A binder for this site has to satisfy two kinds of chemistry at once. The target, a transglycosylase SLT domain-containing protein from Candidatus Sungbacteria, presents helices and loops in which nonpolar side chains lie close to charged ones, so both shape and charge come into play. The binder is a nanobody, and both chains are numbered sequentially, without an antibody numbering scheme. All structures and outcomes here are computed by prediction, and none is measured.

Target sequence: MDVKEFAERTAREAGLRPDLIQNLIRCESEWKLDAKGDNGASYGILQFKAPTFALFSKKYGLEDLEIENPYHQIELASLMIRDGYIIHWKNCGKKLGLIK

Starting nanobody: QVQLQESGGGLVQPGGSLRLSCAASGRTSSIVAMSWFRQAPGKEREFVATALWGSGKTFYADSVQGRFTVSRDNAKNTVYLQMNSLKPEDTAVYYCAIGTLDGTDDEYDYWGQGTQVTVSS

This is the structural model for those sequences.
């Protein structure tokens, strides 16, 4: 399953608009799997910070997830956004109308 | 509750080295990661490095990659930032910060007070 299809399916399974995660990915990284942002603080297609990824992976009992894996970033982000943690994508969230 | 104590800052010449420490005390069993940030006068605080508690993986800002190394002393609940080949641009107050599972679900629940690093000839 390609990454774009996975993002759409994962959004639906989390009860989100089907294009929400795709739009966030486009804003954060333009779909670049190995993107680095914020002087190296953020990584991957959804620009996770490593401490954030580790914290929420542990919170959800998904400690085998790896930040370098784009499917793992999509899976974790879908759970976080479902549960109200969209603030971790503040700039793009505001641009997309997901954060006031 | 977790308390953080930074130490090791000071004045050093360009090309020199310093080793910063951040000692964690209190309820340390829930620590997930420890990160270093820095803030220079008139600038926003910026990421420097992260050490993950579980996996031991480390991550560095582009500006310090290859010059700075983060390490842990598990027996002391302490992380270190070894800063080599220091440049005037590294002058800043350096902060450590940690995320914990029993905090507020923010990525950084606790912050140290900071230690000044000055790189000047």
């Amino acid at each position: 399953m390609d990454v774009k299809e996975f993002a759409e399916r994962t959004a639906r399974e989390a009860g989100l608009r089907p294009d929400l995660i795709q739009n966030l990915i486009r804003c954060e990284s333009e779909w670049k799997l190995d993107a680095k942002g914020d002087n190296g603080a953020s990584y991957g297609i959804l620009q996770f910070k490593a401490p954030t990824f580790a914290l929420f992976s542990k919170k959800y009992g998904l400690e085998d997830l790896e930040i370098e894996n784009p499917y793992h970033q999509i899976e974790l982000a879908s759970l976080m956004i479902r549960d109200g943690y969209i603030i971790h994508w503040k700039n793009c969230g505001k641009k997309l109308g997901l954060i006031k | 509750q977790v308390q953080l104590q930074e130490s090791g800052g000071g004045l050093v010449q360009p090309g020199g080295s310093l080793r910063l420490s951040c000692a964690a005390s209190g309820r340390t069993s829930s620590i997930v990661a420890m990160s270093w940030f820095r803030q220079a006068p008139g600038k926003e605080r910026e990421f420097v490095a992260t050490a993950l508690w579980g996996s031991g993986k480390t991550f560095y800002a582009d500006s310090v990659q290859g010059r700075f190394t983060v390490s842990r002393d598990n027996a002391k609940n302490t992380v270190y930032l070894q800063m080599n080949s220091l440049k005037p641009e590294d002058t800043a107050v350096y902060y450590c910060a940690i995320g914990t599972l029993d905090g507020t679900d923010d990525e950084y629940d606790y912050w140290g007070q900071g230690t000044q690093v000055t790189v000047s000839s």

In the starting model, the nanobody's Ala33, Thr50 and Tyr108 gather around the target's Pro51, with Val32, Leu52 and Phe59 covering nearby nonpolar residues. Binder Lys57 and Asp62 form salt bridges to target Glu68 and Lys36. Mutations below are always in the binder, and the partners they touch are the target's. Each variant is built on, and compared with, the best design so far.

The first variant has methionine in place of Phe59, glycine in place of Leu101 and arginine in place of Glu107, and is predicted to bind worse. The original residues rest against Ala50 and Ile67, lie along Lys58, and hydrogen-bond to Thr52, respectively. The variant cannot be placed confidently on the target, and no one mutation can be blamed.

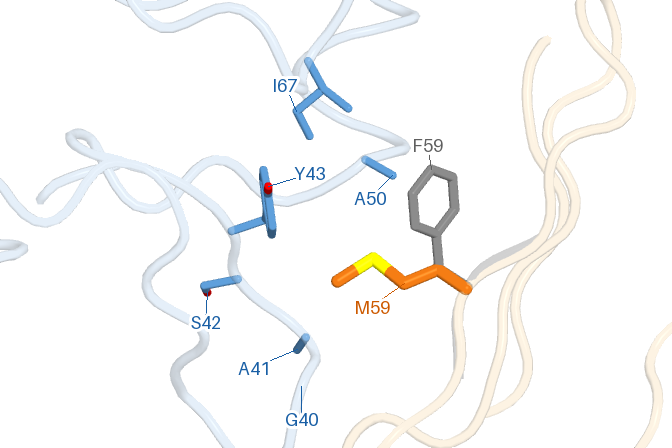
Methionine in place of Phe59, overlaid on the earlier pose near target Ala50 and Ile67, with the old side chain gray, the new one orange and target residues blue. Dashes in these pictures mark polar contacts in a single prediction; the discussion ignores those that don't recur across predictions.

With leucine in place of Ala33, predicted binding is reduced. This CDR1 alanine sits against Pro51, and the leucine version has no reliable pose. There may be room here for little more than a methyl group.

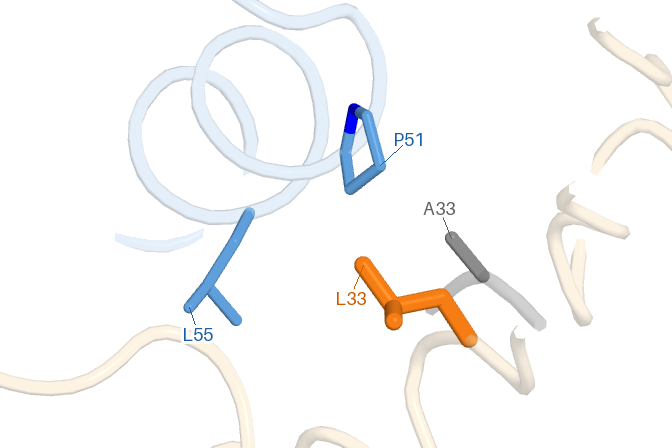
Leucine in place of Ala33, with target Pro51 and Leu55.

Glutamate in place of Leu101, in CDR3, is predicted to be neutral. Like leucine, it lies along Lys58, and it adds a salt bridge to that lysine. The charges are complementary, yet the pairing brings no clear gain and the starting design is kept.

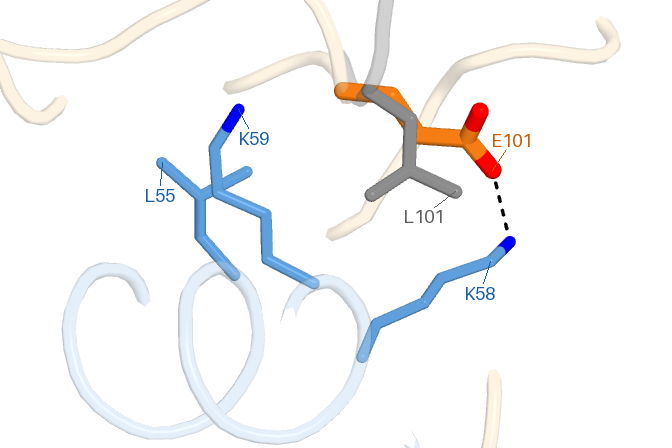
Glutamate in place of Leu101, with target Leu55, Lys58 and Lys59.

Aspartate in place of Thr104 leaves predicted binding unchanged. Neither residue at this CDR3 position holds a steady contact, which may explain the indifference, although Val32 loses touch with Ala54.

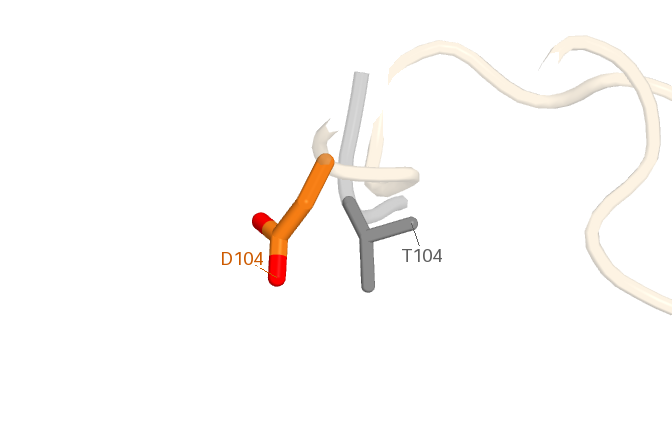
Aspartate in place of Thr104, with no target residue close enough to draw.

The modelled interaction gets weaker with leucine in place of Val32. Valine in CDR1 touches both Ala54 and Leu55, whereas leucine keeps only Leu55. Thr50 also leaves Pro51 and Leu52 leaves Ala54, suggesting that the longer side chain pushes its neighbors off the helix.

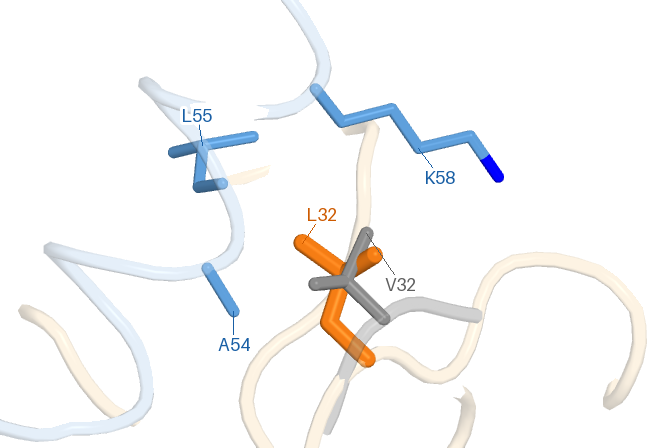
Leucine in place of Val32, with target Ala54, Leu55 and Lys58.

A variant with serine in place of Thr50, leucine in place of Asp105 and alanine in place of Tyr108 comes out far behind in the prediction. Thr50 and Tyr108 both lean on Pro51, while Asp105 only grazes Tyr85 and His88. No dependable pose emerges. Shrinking two of the proline's partners is a plausible cause, but the leucine may contribute too.

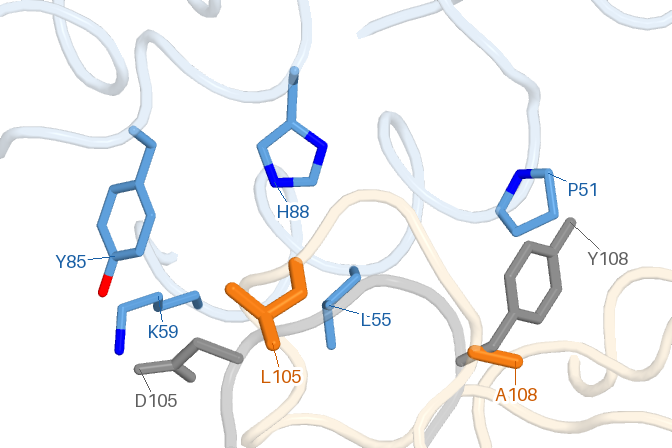
Leucine in place of Asp105 and alanine in place of Tyr108, overlaid on the earlier pose with target Pro51, Tyr85 and His88.

Arginine in place of Leu101 is predicted to be deleterious. It still lies along Lys58, but now puts one positive charge beside another. Since glutamate is tolerated here, repulsion is the likely reason.

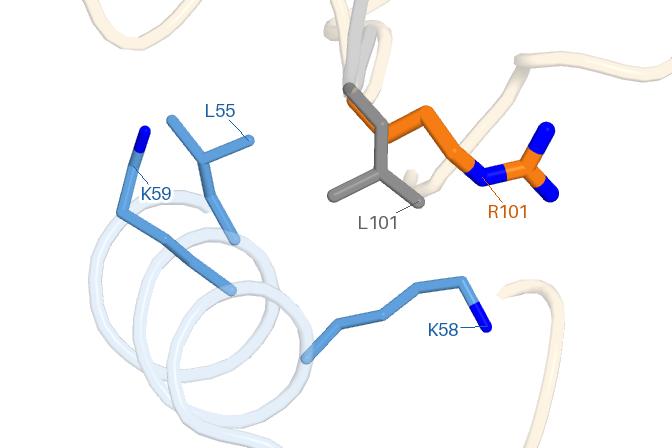
Arginine in place of Leu101, with target Leu55, Lys58 and Lys59.

With tyrosine in place of Phe59, in CDR2, the design is predicted to bind about as well as before. Both rings cover Ala50 and Ile67, and the added hydroxyl appears to matter little.

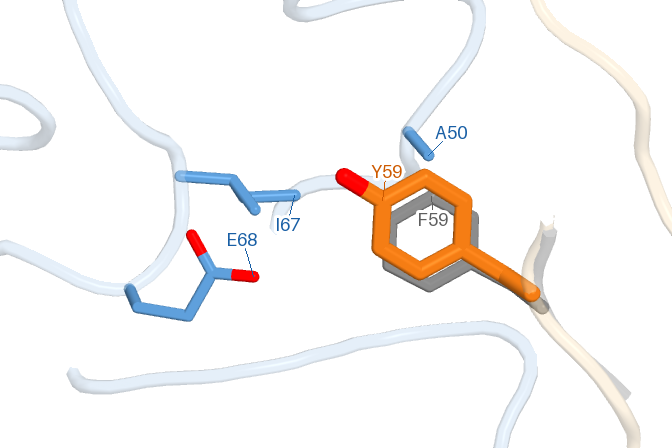
Tyrosine in place of Phe59, with target Ala50, Ile67 and Glu68.

Arginine in place of Lys57, aspartate in place of Thr104 and glutamate in place of Asp105 together come out ahead in the prediction. Arg57 preserves the salt bridge from CDR2 to Glu68. Asp104 now rests on Tyr85 and makes a backbone hydrogen bond with His88, Glu105 reaches Ile87, and Leu101 gains a backbone hydrogen bond with Lys59. Closer engagement of CDR3 may explain the gain, though Asp104 alone was neutral and no single mutation can take the credit. All three are carried forward.

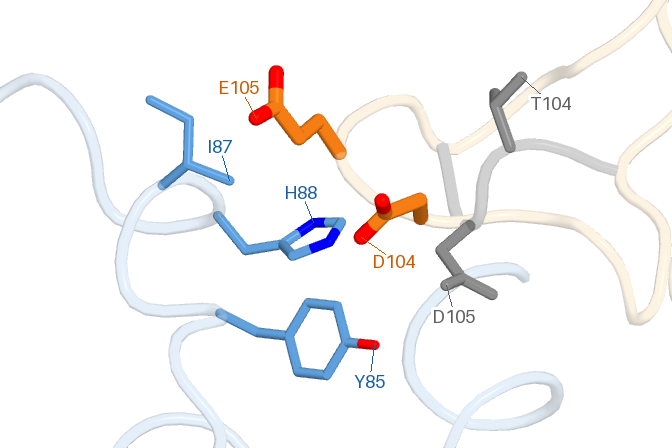
Glutamate in place of Asp105 and aspartate in place of Thr104, with the old binder overlaid on the new pose near target Tyr85, Ile87 and His88.

Predicted binding is sharply reduced by leucine in place of Ser35. The CDR1 serine only brushes Pro51, and leucine presses against it. Meanwhile CDR3 loses its backbone hydrogen bonds with Lys59 and His88, and Glu107 comes away from Lys49. Extra bulk beside the proline seems to create one contact at the expense of several.

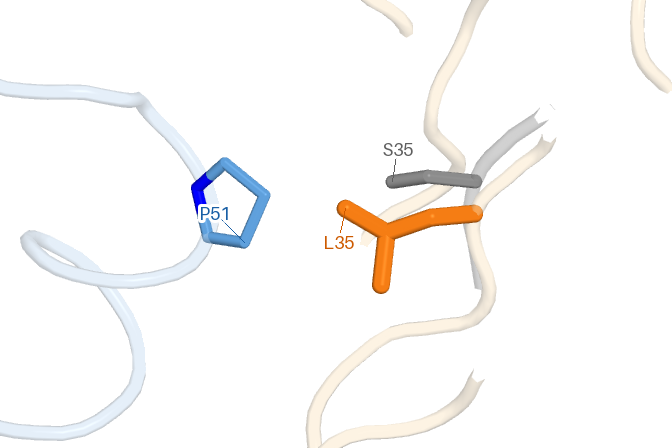
Leucine in place of Ser35, with target Pro51.

Combining alanine in place of Val32, proline in place of Ser35 and glutamate in place of Asp104 gives a design predicted to bind worse. Ala32 retains Ala54 and Leu55, and Pro35 meets Pro51, but Glu104 gives up Tyr85 and His88 and hardly reaches Ile87. Leu101 trades Lys58 and its backbone hydrogen bond for packing against Leu55, Phe56 and Lys59, and Phe47 leaves Gly40. The individual effects cannot be separated.

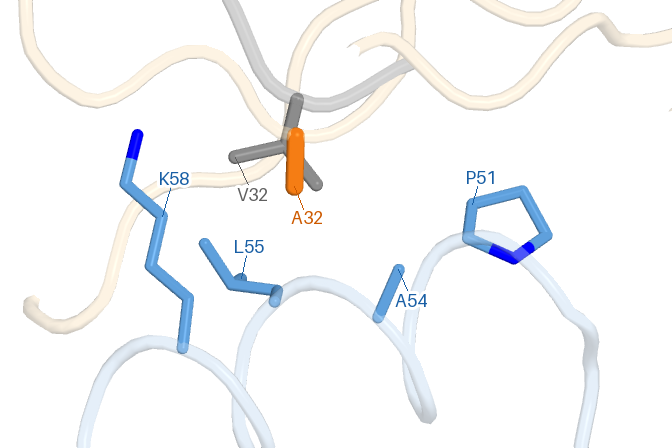
Alanine in place of Val32, with target Pro51, Ala54, Leu55 and Lys58.

The modelled interaction gets stronger with lysine in place of Arg57 and leucine in place of Gly99. The restored lysine pairs with Glu66 as well as Glu68. Glycine in CDR3 had no lasting contact, whereas Leu99 settles against Pro51 and Leu55, presumably burying nonpolar surface. Either mutation or both could be responsible, and the gain comes despite Asp104 losing its bond with His88 and Glu105 leaving Ile87. This becomes the best design so far.

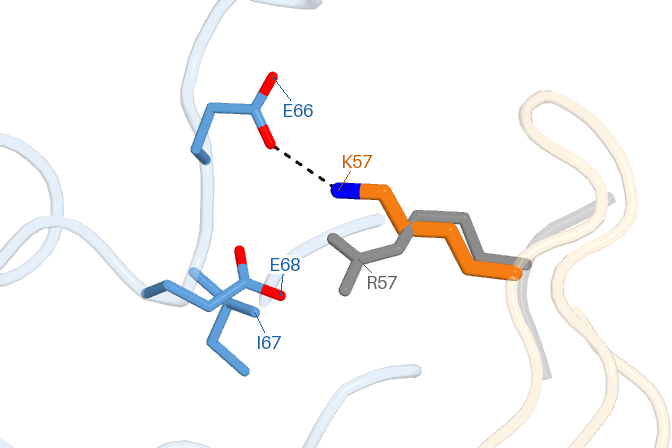
Lysine in place of Arg57, with target Glu66, Ile67 and Glu68.

With leucine in place of Glu105, the design is predicted to bind much worse. The glutamate merely skims His88, while leucine lies against Thr52, Leu55 and Phe56 and makes a backbone hydrogen bond with Thr52. However, the whole nanobody shifts. Its framework gains contacts at Asn39 and Ala41, but Val32 loses Ala54, and Leu52 loses both Ala50 and Ala54. The new hydrophobic side chain may draw the binder into a poorer overall fit.

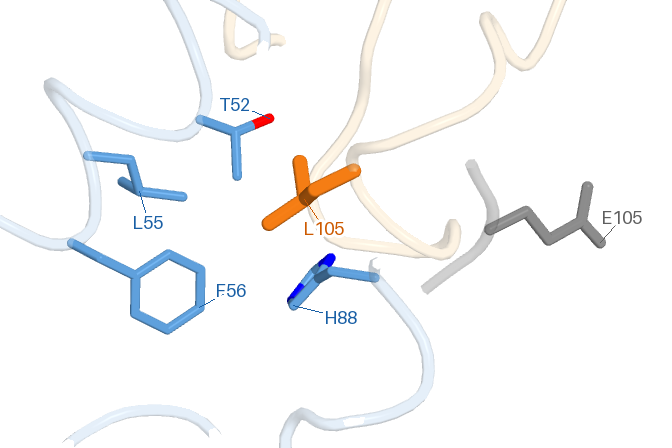
Leucine in place of Glu105, with the old binder overlaid on the new pose near target Thr52, Leu55, Phe56 and His88.

Phenylalanine in place of Leu99 comes out behind in the prediction. The ring keeps Pro51 but not Leu55, and the binder moves. Despite new contacts elsewhere, Val32 parts from Ala54, Thr50 from Pro51 and Leu101 from Lys58. The space that accommodates leucine probably cannot take a broad, rigid ring.

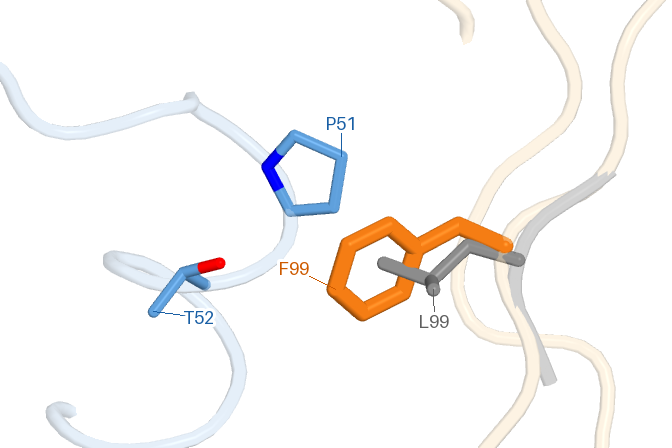
Phenylalanine in place of Leu99, with the old binder overlaid on the new pose near target Pro51 and Thr52.

Arginine in place of Ser35, isoleucine in place of Leu99 and glycine in place of Asp106 are together predicted to be strongly deleterious. Of the old residues, Leu99 packs against Pro51 and Leu55, while Ser35 just reaches Pro51 and Asp106 skims Ile87 and His88. The variant's placement is too uncertain to read contacts from. Crowding at position 35 would fit the earlier leucine result, but is not isolated here.

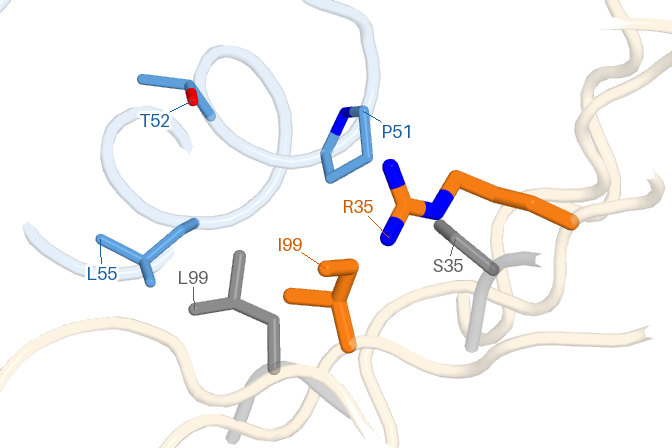
Isoleucine in place of Leu99 and arginine in place of Ser35, with target Pro51, Thr52 and Leu55.

Predicted binding is unchanged with methionine in place of Asp104 and threonine in place of Glu105. Before and after, position 104 has no steady partner and position 105 only brushes His88, although Lys57 loses its bridge to Glu66. Such loose contact may explain the tolerance, and the acidic pair stays.

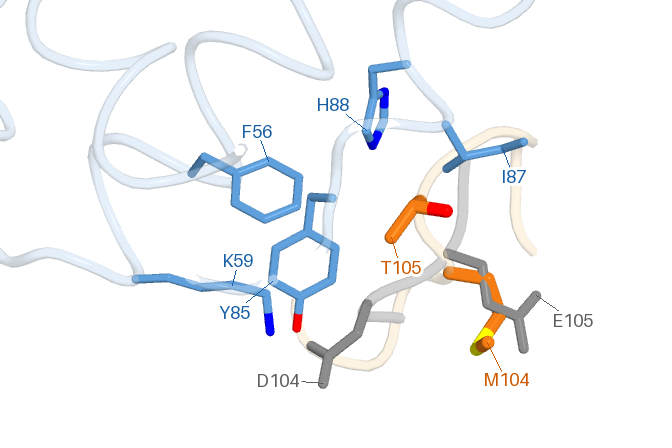
Threonine in place of Glu105 and methionine in place of Asp104, with target Tyr85, Ile87 and His88.

Isoleucine in place of Tyr108 weakens the modelled interaction. The CDR3 tyrosine rests on Pro51, while isoleucine finds no lasting partner. Aromatic rings pack well against proline, and a shorter, branched side chain apparently cannot reach it.

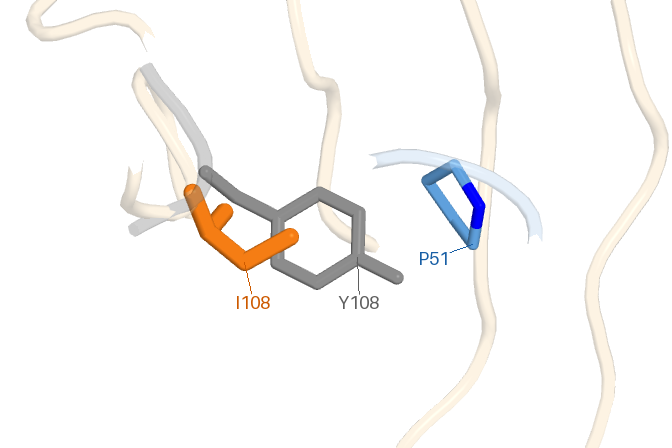
Isoleucine in place of Tyr108, with target Pro51.

Glycine in place of Phe59 is predicted to bind worse. Removing the ring forfeits the packing on Ala50 and Ile67. Leu52 picks up Pro51, but Phe47 leaves Gly40 and Lys57 loses Glu66. Together with the neutral tyrosine, this suggests that the ring's nonpolar coverage is what counts.

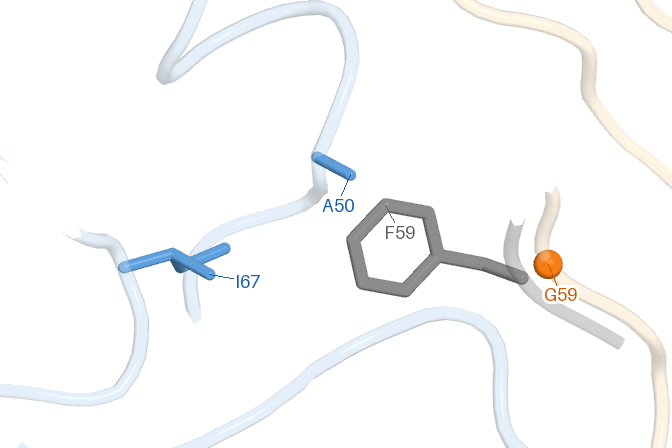
Glycine in place of Phe59, with target Ala50 and Ile67.

Glutamate in place of Leu101, now on the current background, is predicted to be beneficial. It again lies along Lys58 and adds a salt bridge. A backbone hydrogen bond with Lys59 now comes from Gly103 instead of position 101, Asp104 hydrogen-bonds to Tyr85, and Phe47 gains a backbone hydrogen bond with Asn39, while Lys57 lets go of Glu66. The same mutation was neutral in the starting design, so its value probably depends on the surrounding CDR3, which has since changed. It is kept.

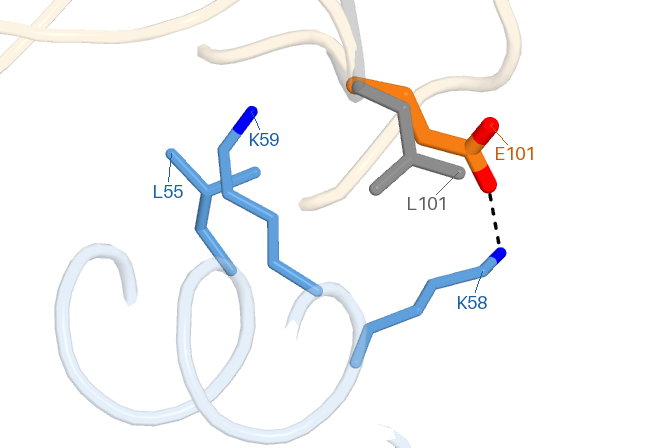
Glutamate in place of Leu101, with target Leu55, Lys58 and Lys59.

That variant is the best overall. It has a confidently modelled interface and is predicted to bind far better than the start, from which it differs by Leu99, Glu101, Asp104 and Glu105.

Final nanobody: QVQLQESGGGLVQPGGSLRLSCAASGRTSSIVAMSWFRQAPGKEREFVATALWGSGKTFYADSVQGRFTVSRDNAKNTVYLQMNSLKPEDTAVYYCAILTEDGDEDEYDYWGQGTQVTVSS

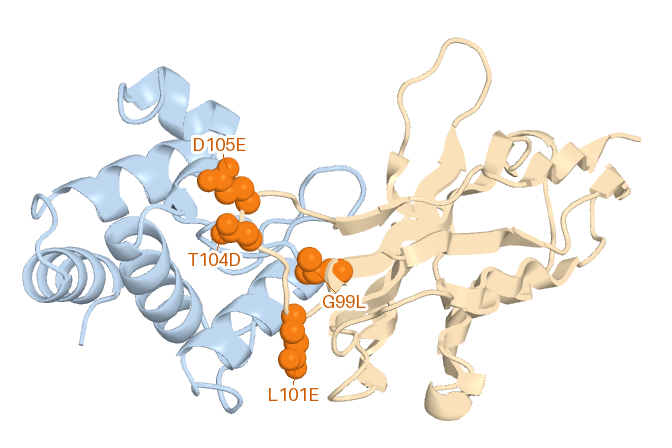
The final complex, with the target pale blue, the binder pale orange and side chains that differ from the start shown as orange spheres.

The predictions favor a closely fitted nonpolar surface over the target's Ala50, Pro51, Ala54 and Leu55. On the binder, that means valine at 32, small residues at 33 and 35, leucine at 99 and an aromatic ring at 108, supported by Thr50 and Leu52. Position 59 is best served by phenylalanine or tyrosine, covering target Ala50 and Ile67.

Around this core, the favored design pairs opposite charges: binder Glu101 with target Lys58, Glu107 with Lys49, Asp62 with Lys36 and Lys57 with Glu68. Binder Asp104 and Glu105 reach target Tyr85, Ile87 and His88, although their individual value is less certain, and framework Glu46 and Phe47 hold the target's loop at Asn39. The predictions argue against added bulk at binder positions 32, 33 and 35, phenylalanine at 99, loss of the ring at 59 or 108, a positive charge at 101, and leucine at 105, where new local contacts come at the cost of the overall fit.